# Fitting a helical minibinder to a Clostridium 3H domain

The surface this binder covers is mostly a sheet of strands on a 3H domain-containing protein from Clostridium, where hydrophobic side chains lie among polar and charged ones. Every structure and binding verdict here comes from computation rather than experiment.

Target sequence: MRAKGENIIATPDGYSLIEKNNRYRDVIVTKHSNEDLKREMEIIVKYGGIIEDVIISHSVYGEITGSIMVKNLNDLNKFLERYNSNDTIPLSMLTNGIHMHIISSIDKESMELIKKELKDEGFLI

Starting binder, 73 residues: SSVVERVIEELLKEHGSEVAREILYYALEEAKKGRKSKKEIYRELKKRAKREVPEEDVQIVLLLLIYILNYAQ

Predicted complex (target, then binder):
């Protein structure tokens, strides 16, 4: 997670400098328990989604933004290993609250499948 | 309307109040003007949101404020 000011990027179309291509990009807001974090992210990557960024507003820790760039199951497993360690306090704040992700997909159909399954699981708000 | 405006309206469609929309569109306008820092805008509008937005909507308004100020410029 990058907490430096270099992640604040203003562009004419609202995209970060990292992702400016053919992918369909959207924003989701989710809420779920600790046990559901892995399943939420699995749903996204299952349809070829990339979880690019996270946005959190936490009552104790304040505002947190960062690039996580989880593109597949291997990235997810590595992310979850860091999540379960003592030095991943900011990532542990994704659980038991609402948080926002910037995600991208190959096309609009994949994005709609992602959103539908997240909604069916009760994660999407 | 812009992508940001679509995101605002989509996320507030069922739970947004008129004051929530006022806050978020004010944030968009102030960010475009560039006369205040993003931190200053957030602090000011966070206070207003906690005071005026229905309690169940405050968290999503704060998330959208962060999105607007950090990603949607």

Initially, binder helix 4 lies across the sheet, with L63 against target I55, I56 and M100, among others. Helices 1 and 3 add contacts alongside it. Each variant carries substitutions in the binder and is compared with the baseline, the best design so far.

## Helix 4 on the sheet, and helix 2

Does Q59L+Y71N make the binder bind the target better?

Result: No, predicted binding stays about the same. In helix 4, Q59 hydrogen-bonds to the backbone of target S57 and touches I98, while binder Y71 rests on target D53, I55, T65 and I102. The variant docks differently: L59 meets target V54, G66 and Y83, and N71 finds no lasting partner. The new pose may offset the lost contacts.

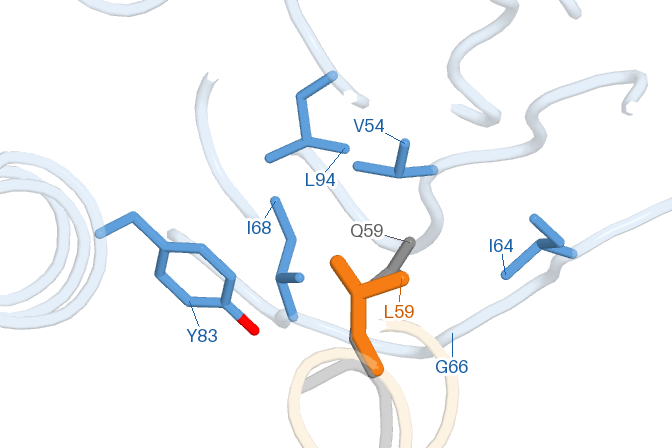
Q59L near target V54, G66 and Y83, with the old binder laid onto the new pose (old side chain gray, new orange, target residues blue). Dashes in these pictures mark polar contacts in a single prediction; the discussion ignores those that don't recur across predictions.

Briefly: Y25L and binding?

Result: No predicted effect to speak of. Neither side chain at this helix 2 position keeps contact with the target, which probably explains the tolerance.

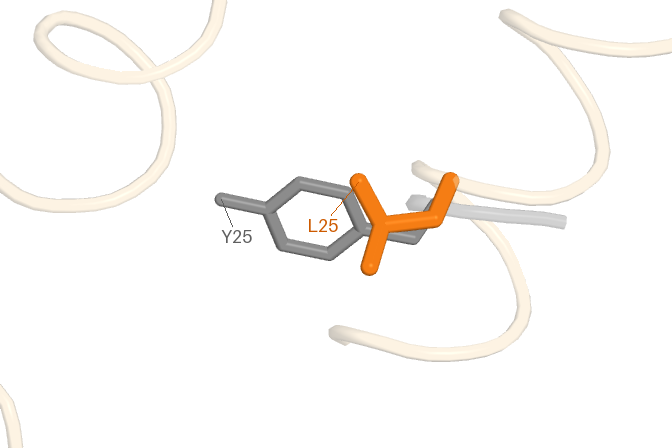
Y25L, with no target residue near enough to draw.

How would you describe the impact of L63A+Y71R on binding?

Result: Strongly negative, by prediction. The variant has no reliable pose. Alanine probably leaves a gap where binder L63 fills the hydrophobic middle of the site, and arginine brings charge to where Y71 meets target I55 and I102. Their separate costs are unknown.

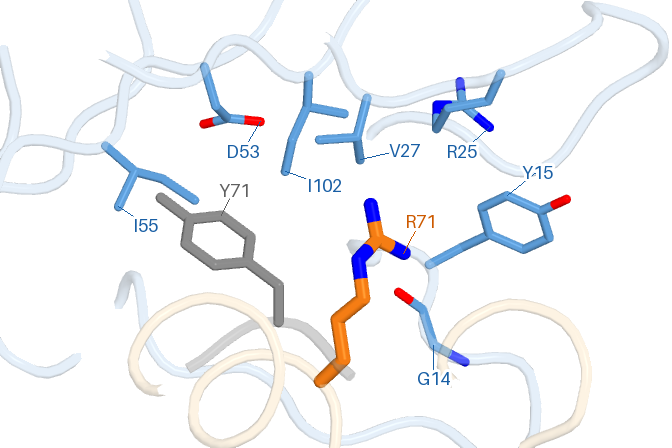
Y71R near target D53, I55 and I102, with the variant laid onto the earlier pose.

Tell me plainly whether N70K helps or harms binding.

Result: It is predicted to help greatly, and becomes the baseline. From helix 4, N70 only grazes target T65. Lysine lies against T65 and hydrogen-bonds to it, so extra reach plausibly matters, even though binder Y67 loses target I55.

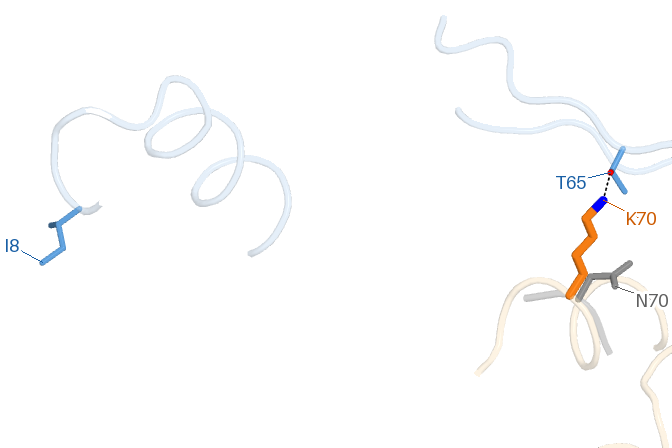
N70K with target I8 and T65.

## Helices 1 and 4 together

I need a binder at least as good as the baseline. Does H15Y+L62D+L64Y clear that bar?

Result: Yes, it is predicted to surpass it, and all three substitutions carry forward. In helix 4, D62 hydrogen-bonds to target S57, which leucine only brushes. The broad Y64 ring covers target V27, V29 and M100, where leucine reaches just M100. Loop position 15 has no steady partner either way. Binder R6 also trades its salt bridge with target D26 for contacts with Y24 and the R25 backbone. The helix 4 changes look useful, but neither is isolated.

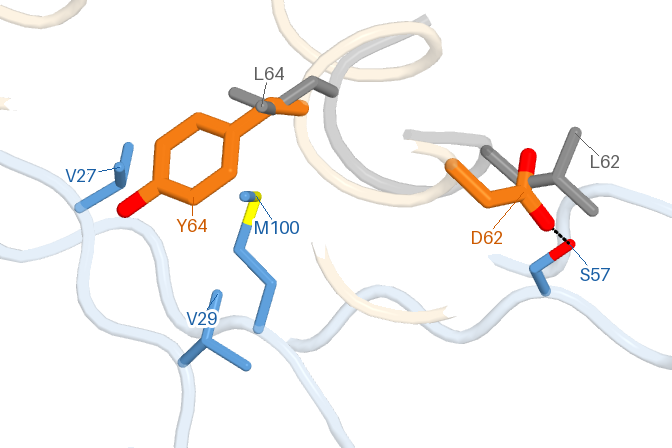
L64Y and L62D with target V27, V29, S57 and M100.

Does L12A make the binder bind better?

Result: No, it is predicted to bind far worse. This helix 1 position has no steady target contact before or after. Yet binder R6 loses target Y24 and R25, and binder Y64 loses target V27, despite some gains elsewhere on helix 4. Leucine may hold the binder's helices in position.

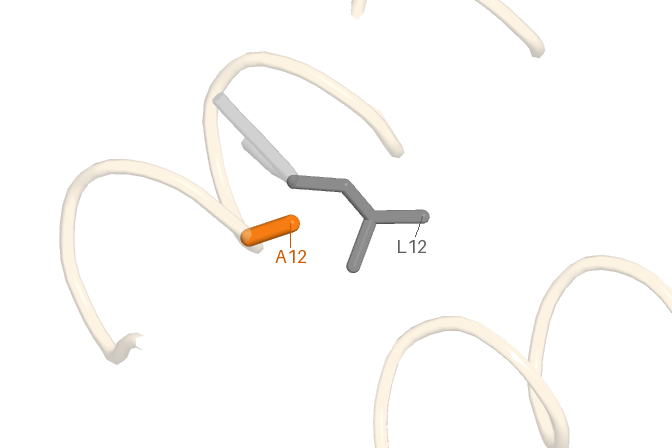
L12A, with the old binder laid onto the new pose and no target residue close enough to draw.

Briefly: R6Q+I66P and binding?

Result: The pair is predicted to impair it severely, and no dependable pose emerges. In the baseline, R6 in helix 1 hydrogen-bonds to target Y24 and the R25 backbone, while I66 in helix 4 lies on target S57 and E63. Glutamine is shorter and uncharged, and proline interrupts a helix's backbone hydrogen bonds. Either could contribute.

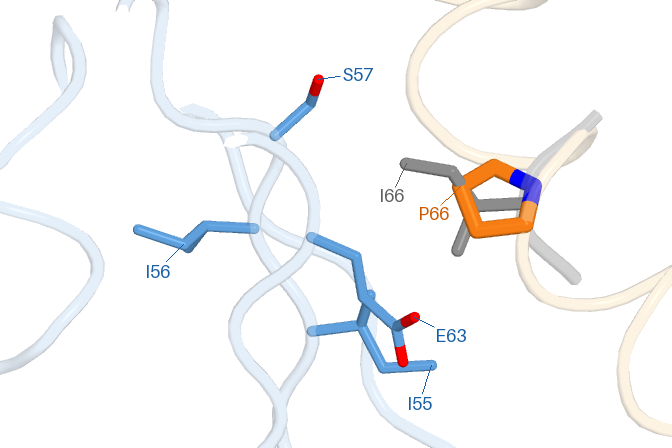
I66P near target I55, I56, S57 and E63, with the variant laid onto the earlier pose.

How would you describe the impact of V3E+L12A+I68V?

Result: Negative, in the prediction. In helix 1, E3 settles against target R25, which valine hardly reaches. Binder positions 12 and 68, the latter in helix 4, stay off the target. L12A is the likely liability, given its result alone, so this says little against E3.

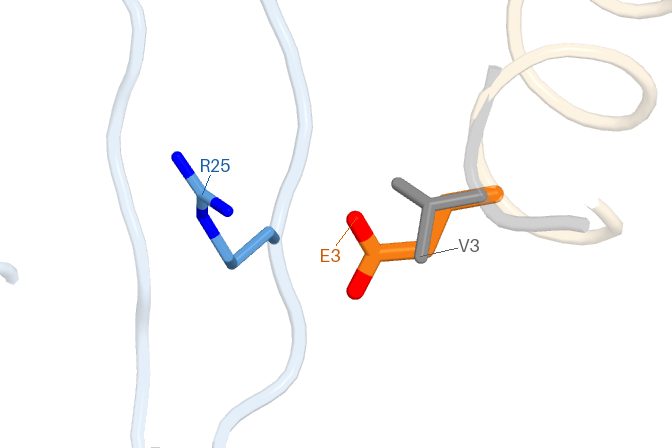
V3E with target R25.

Tell me plainly whether V3E+I60K helps or harms binding.

Result: It is predicted to help, and becomes the baseline. Binder E3 now forms a salt bridge with target R25. In helix 4, K60 keeps isoleucine's contact with target I125, adds V29 and hydrogen-bonds to the I125 backbone. Lysine's greasy stem and polar tip seem suited to that spot, though the gain belongs to the pair. Binder Y67 loses target I102.

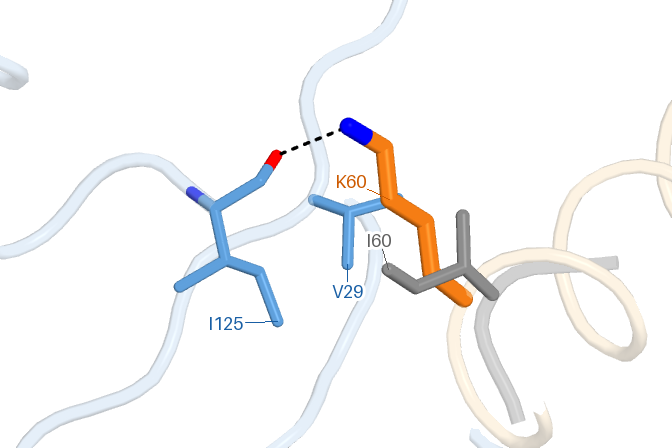
I60K with target V29 and I125.

I need a binder at least as good as the baseline. Does D57L+K60V+L65I qualify?

Result: No, it is predicted to fall far short. All three lie in helix 4, but only position 60 steadily touches the target. Valine keeps target I125 while losing V29 and the backbone hydrogen bond, and binder K70 stops lying against target E63. The shortened side chain is a plausible cause, but the other substitutions could disturb the helix.

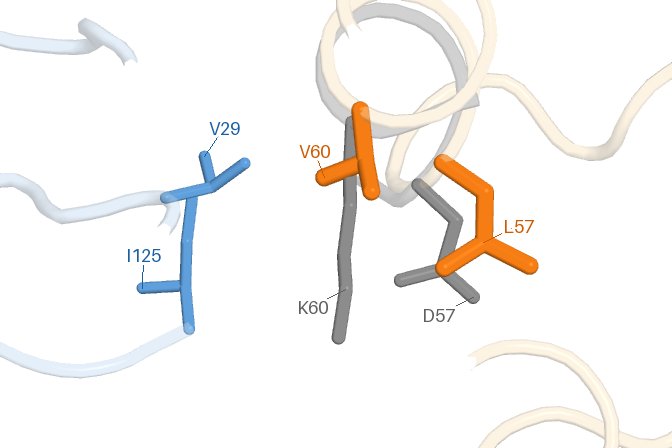
K60V and D57L with target V29 and I125.

## Helices 1 to 3

Does E40Q improve binding?

Result: No, predicted binding hardly changes. This helix 3 position has no lasting target partner, with or without its charge.

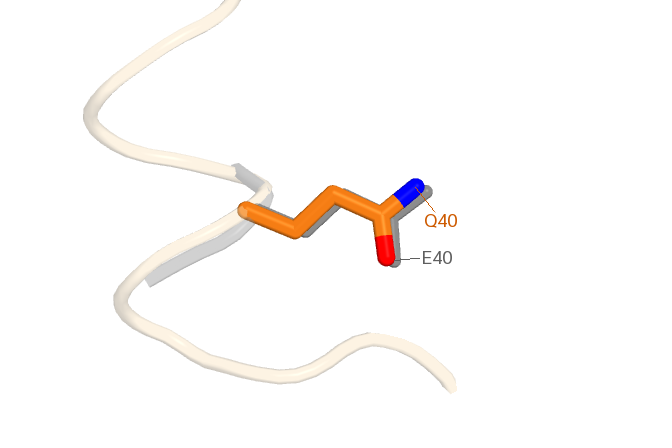
E40Q, with no target residue close enough to draw.

Briefly: E10N+E29R+A31L and binding?

Result: The combination is predicted to impair it. In helix 1, E10 grazes target K108, whereas N10 grazes target Y24. Binder positions 29 and 31 in helix 2 stay off the target, and binder V7 regains target V27. These contacts do not explain the decline.

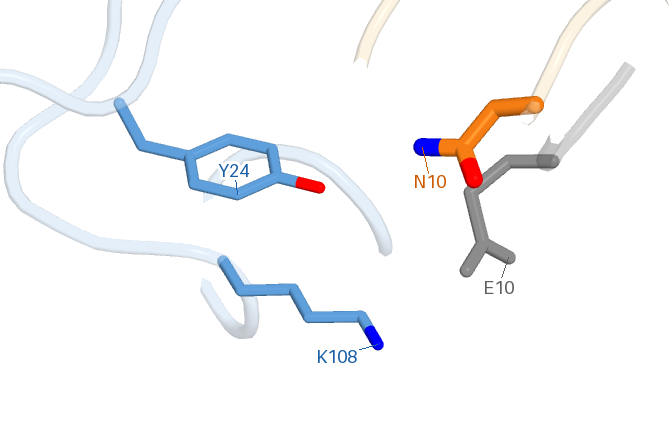
E10N with target Y24 and K108.

## Along the sheet and its borders

How would you describe the impact of E3V+D62L+Y64L?

Result: Strongly negative, by prediction. Restoring these starting residues removes the salt bridge to target R25, the hydrogen bond to target S57 and position 64's cover of target V27 and V29. Binder R6 also lets go of target Y24 and R25. A few new hydrophobic contacts apparently cannot compensate, though the losses cannot be ranked.

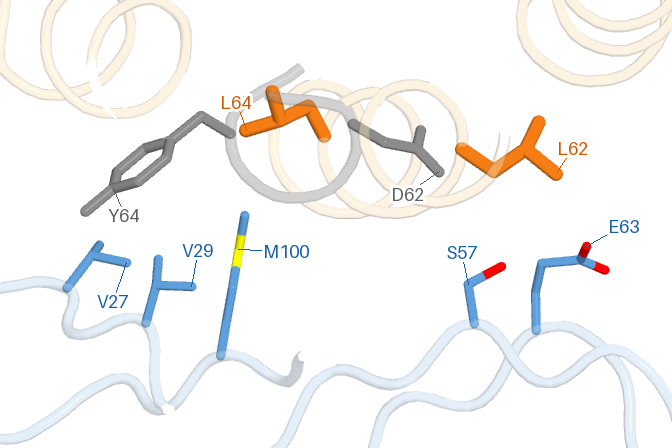
Y64L and D62L with target V27, V29, S57, E63 and M100.

Tell me plainly whether V53L helps or harms binding.

Result: Neither, really, in the prediction. This binder loop position makes no steady target contact and seems to accommodate the larger side chain.

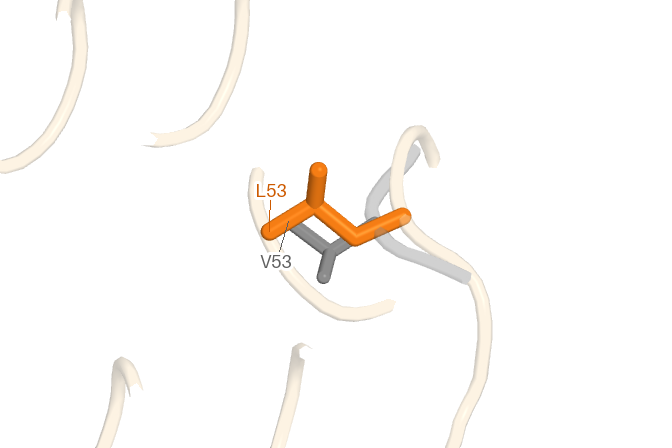
V53L, with no target residue within drawing range.

I need a binder at least as good as the baseline. Does K70R clear that bar?

Result: No, it is predicted to fall far short. In the current baseline, K70 in helix 4 lies against target E63 and forms a salt bridge with it. Arginine keeps the bridge and hydrogen-bonds to target T65, but binder Y64 loses target V27 and M100. The bulkier tip may shift the helix, sacrificing packing farther along it.

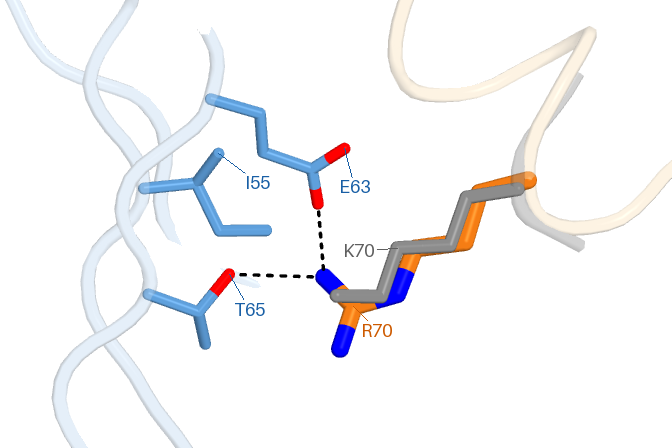
K70R with target I55, E63 and T65.

Does E10D+K60M+D62L make the binder bind better?

Result: No, it is predicted to bind worse. In helix 1, D10 sits near target D26, another negative charge, instead of grazing K108. In helix 4, M60 gives up target V29 and I125 and only brushes I98, while L62 cannot hydrogen-bond to target S57. Each change could contribute.

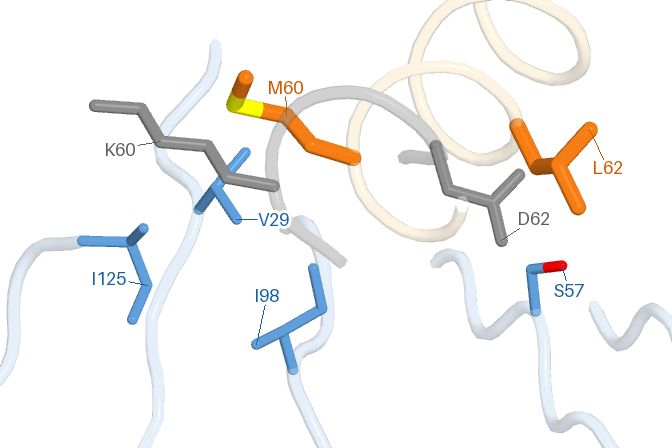
K60M and D62L with target V29, S57, I98 and I125.

## The whole interface

The best design carries V3E+H15Y+I60K+L62D+L64Y+N70K. It is predicted to bind far better than the start, with a confidently modelled interface.

Final binder: SSEVERVIEELLKEYGSEVAREILYYALEEAKKGRKSKKEIYRELKKRAKREVPEEDVQKVDLYLIYILKYAQ

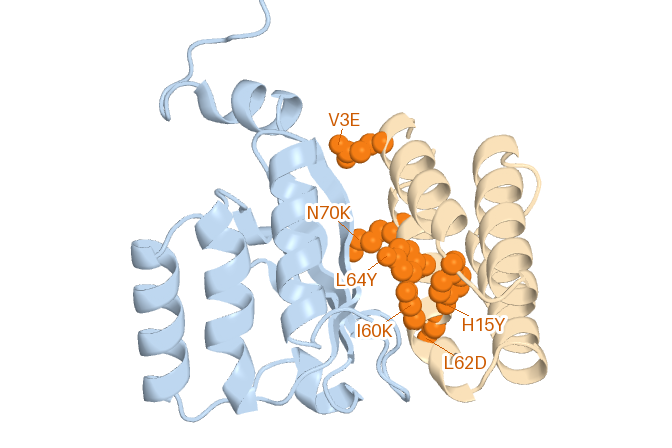
The final complex, with the target pale blue, the binder pale orange and side chains that differ from the start as orange spheres.

The predictions favor a helix 4 with large hydrophobic side chains at its center. Binder L63, Y64 and Y67 together cover target V27, V29, I55 and M100, while binder I66 rests on target S57 and E63, and binder Y71 on target I102.

Around that center, they favor matched polar groups. The clearest case is lysine at binder position 70, beside target E63 and T65. Support from combined substitutions extends to binder K60 for the target I125 backbone, binder D62 for target S57 and binder E3 for target R25. Binder R6 adds hydrogen bonds to target Y24 and the R25 backbone.

The predictions argue against arginine at binder position 70 and against trimming L12 to alanine, even though L12 makes no steady target contact. Less directly, they discourage shrinking L63, putting proline in helix 4 and making positions 60 or 62 purely hydrophobic.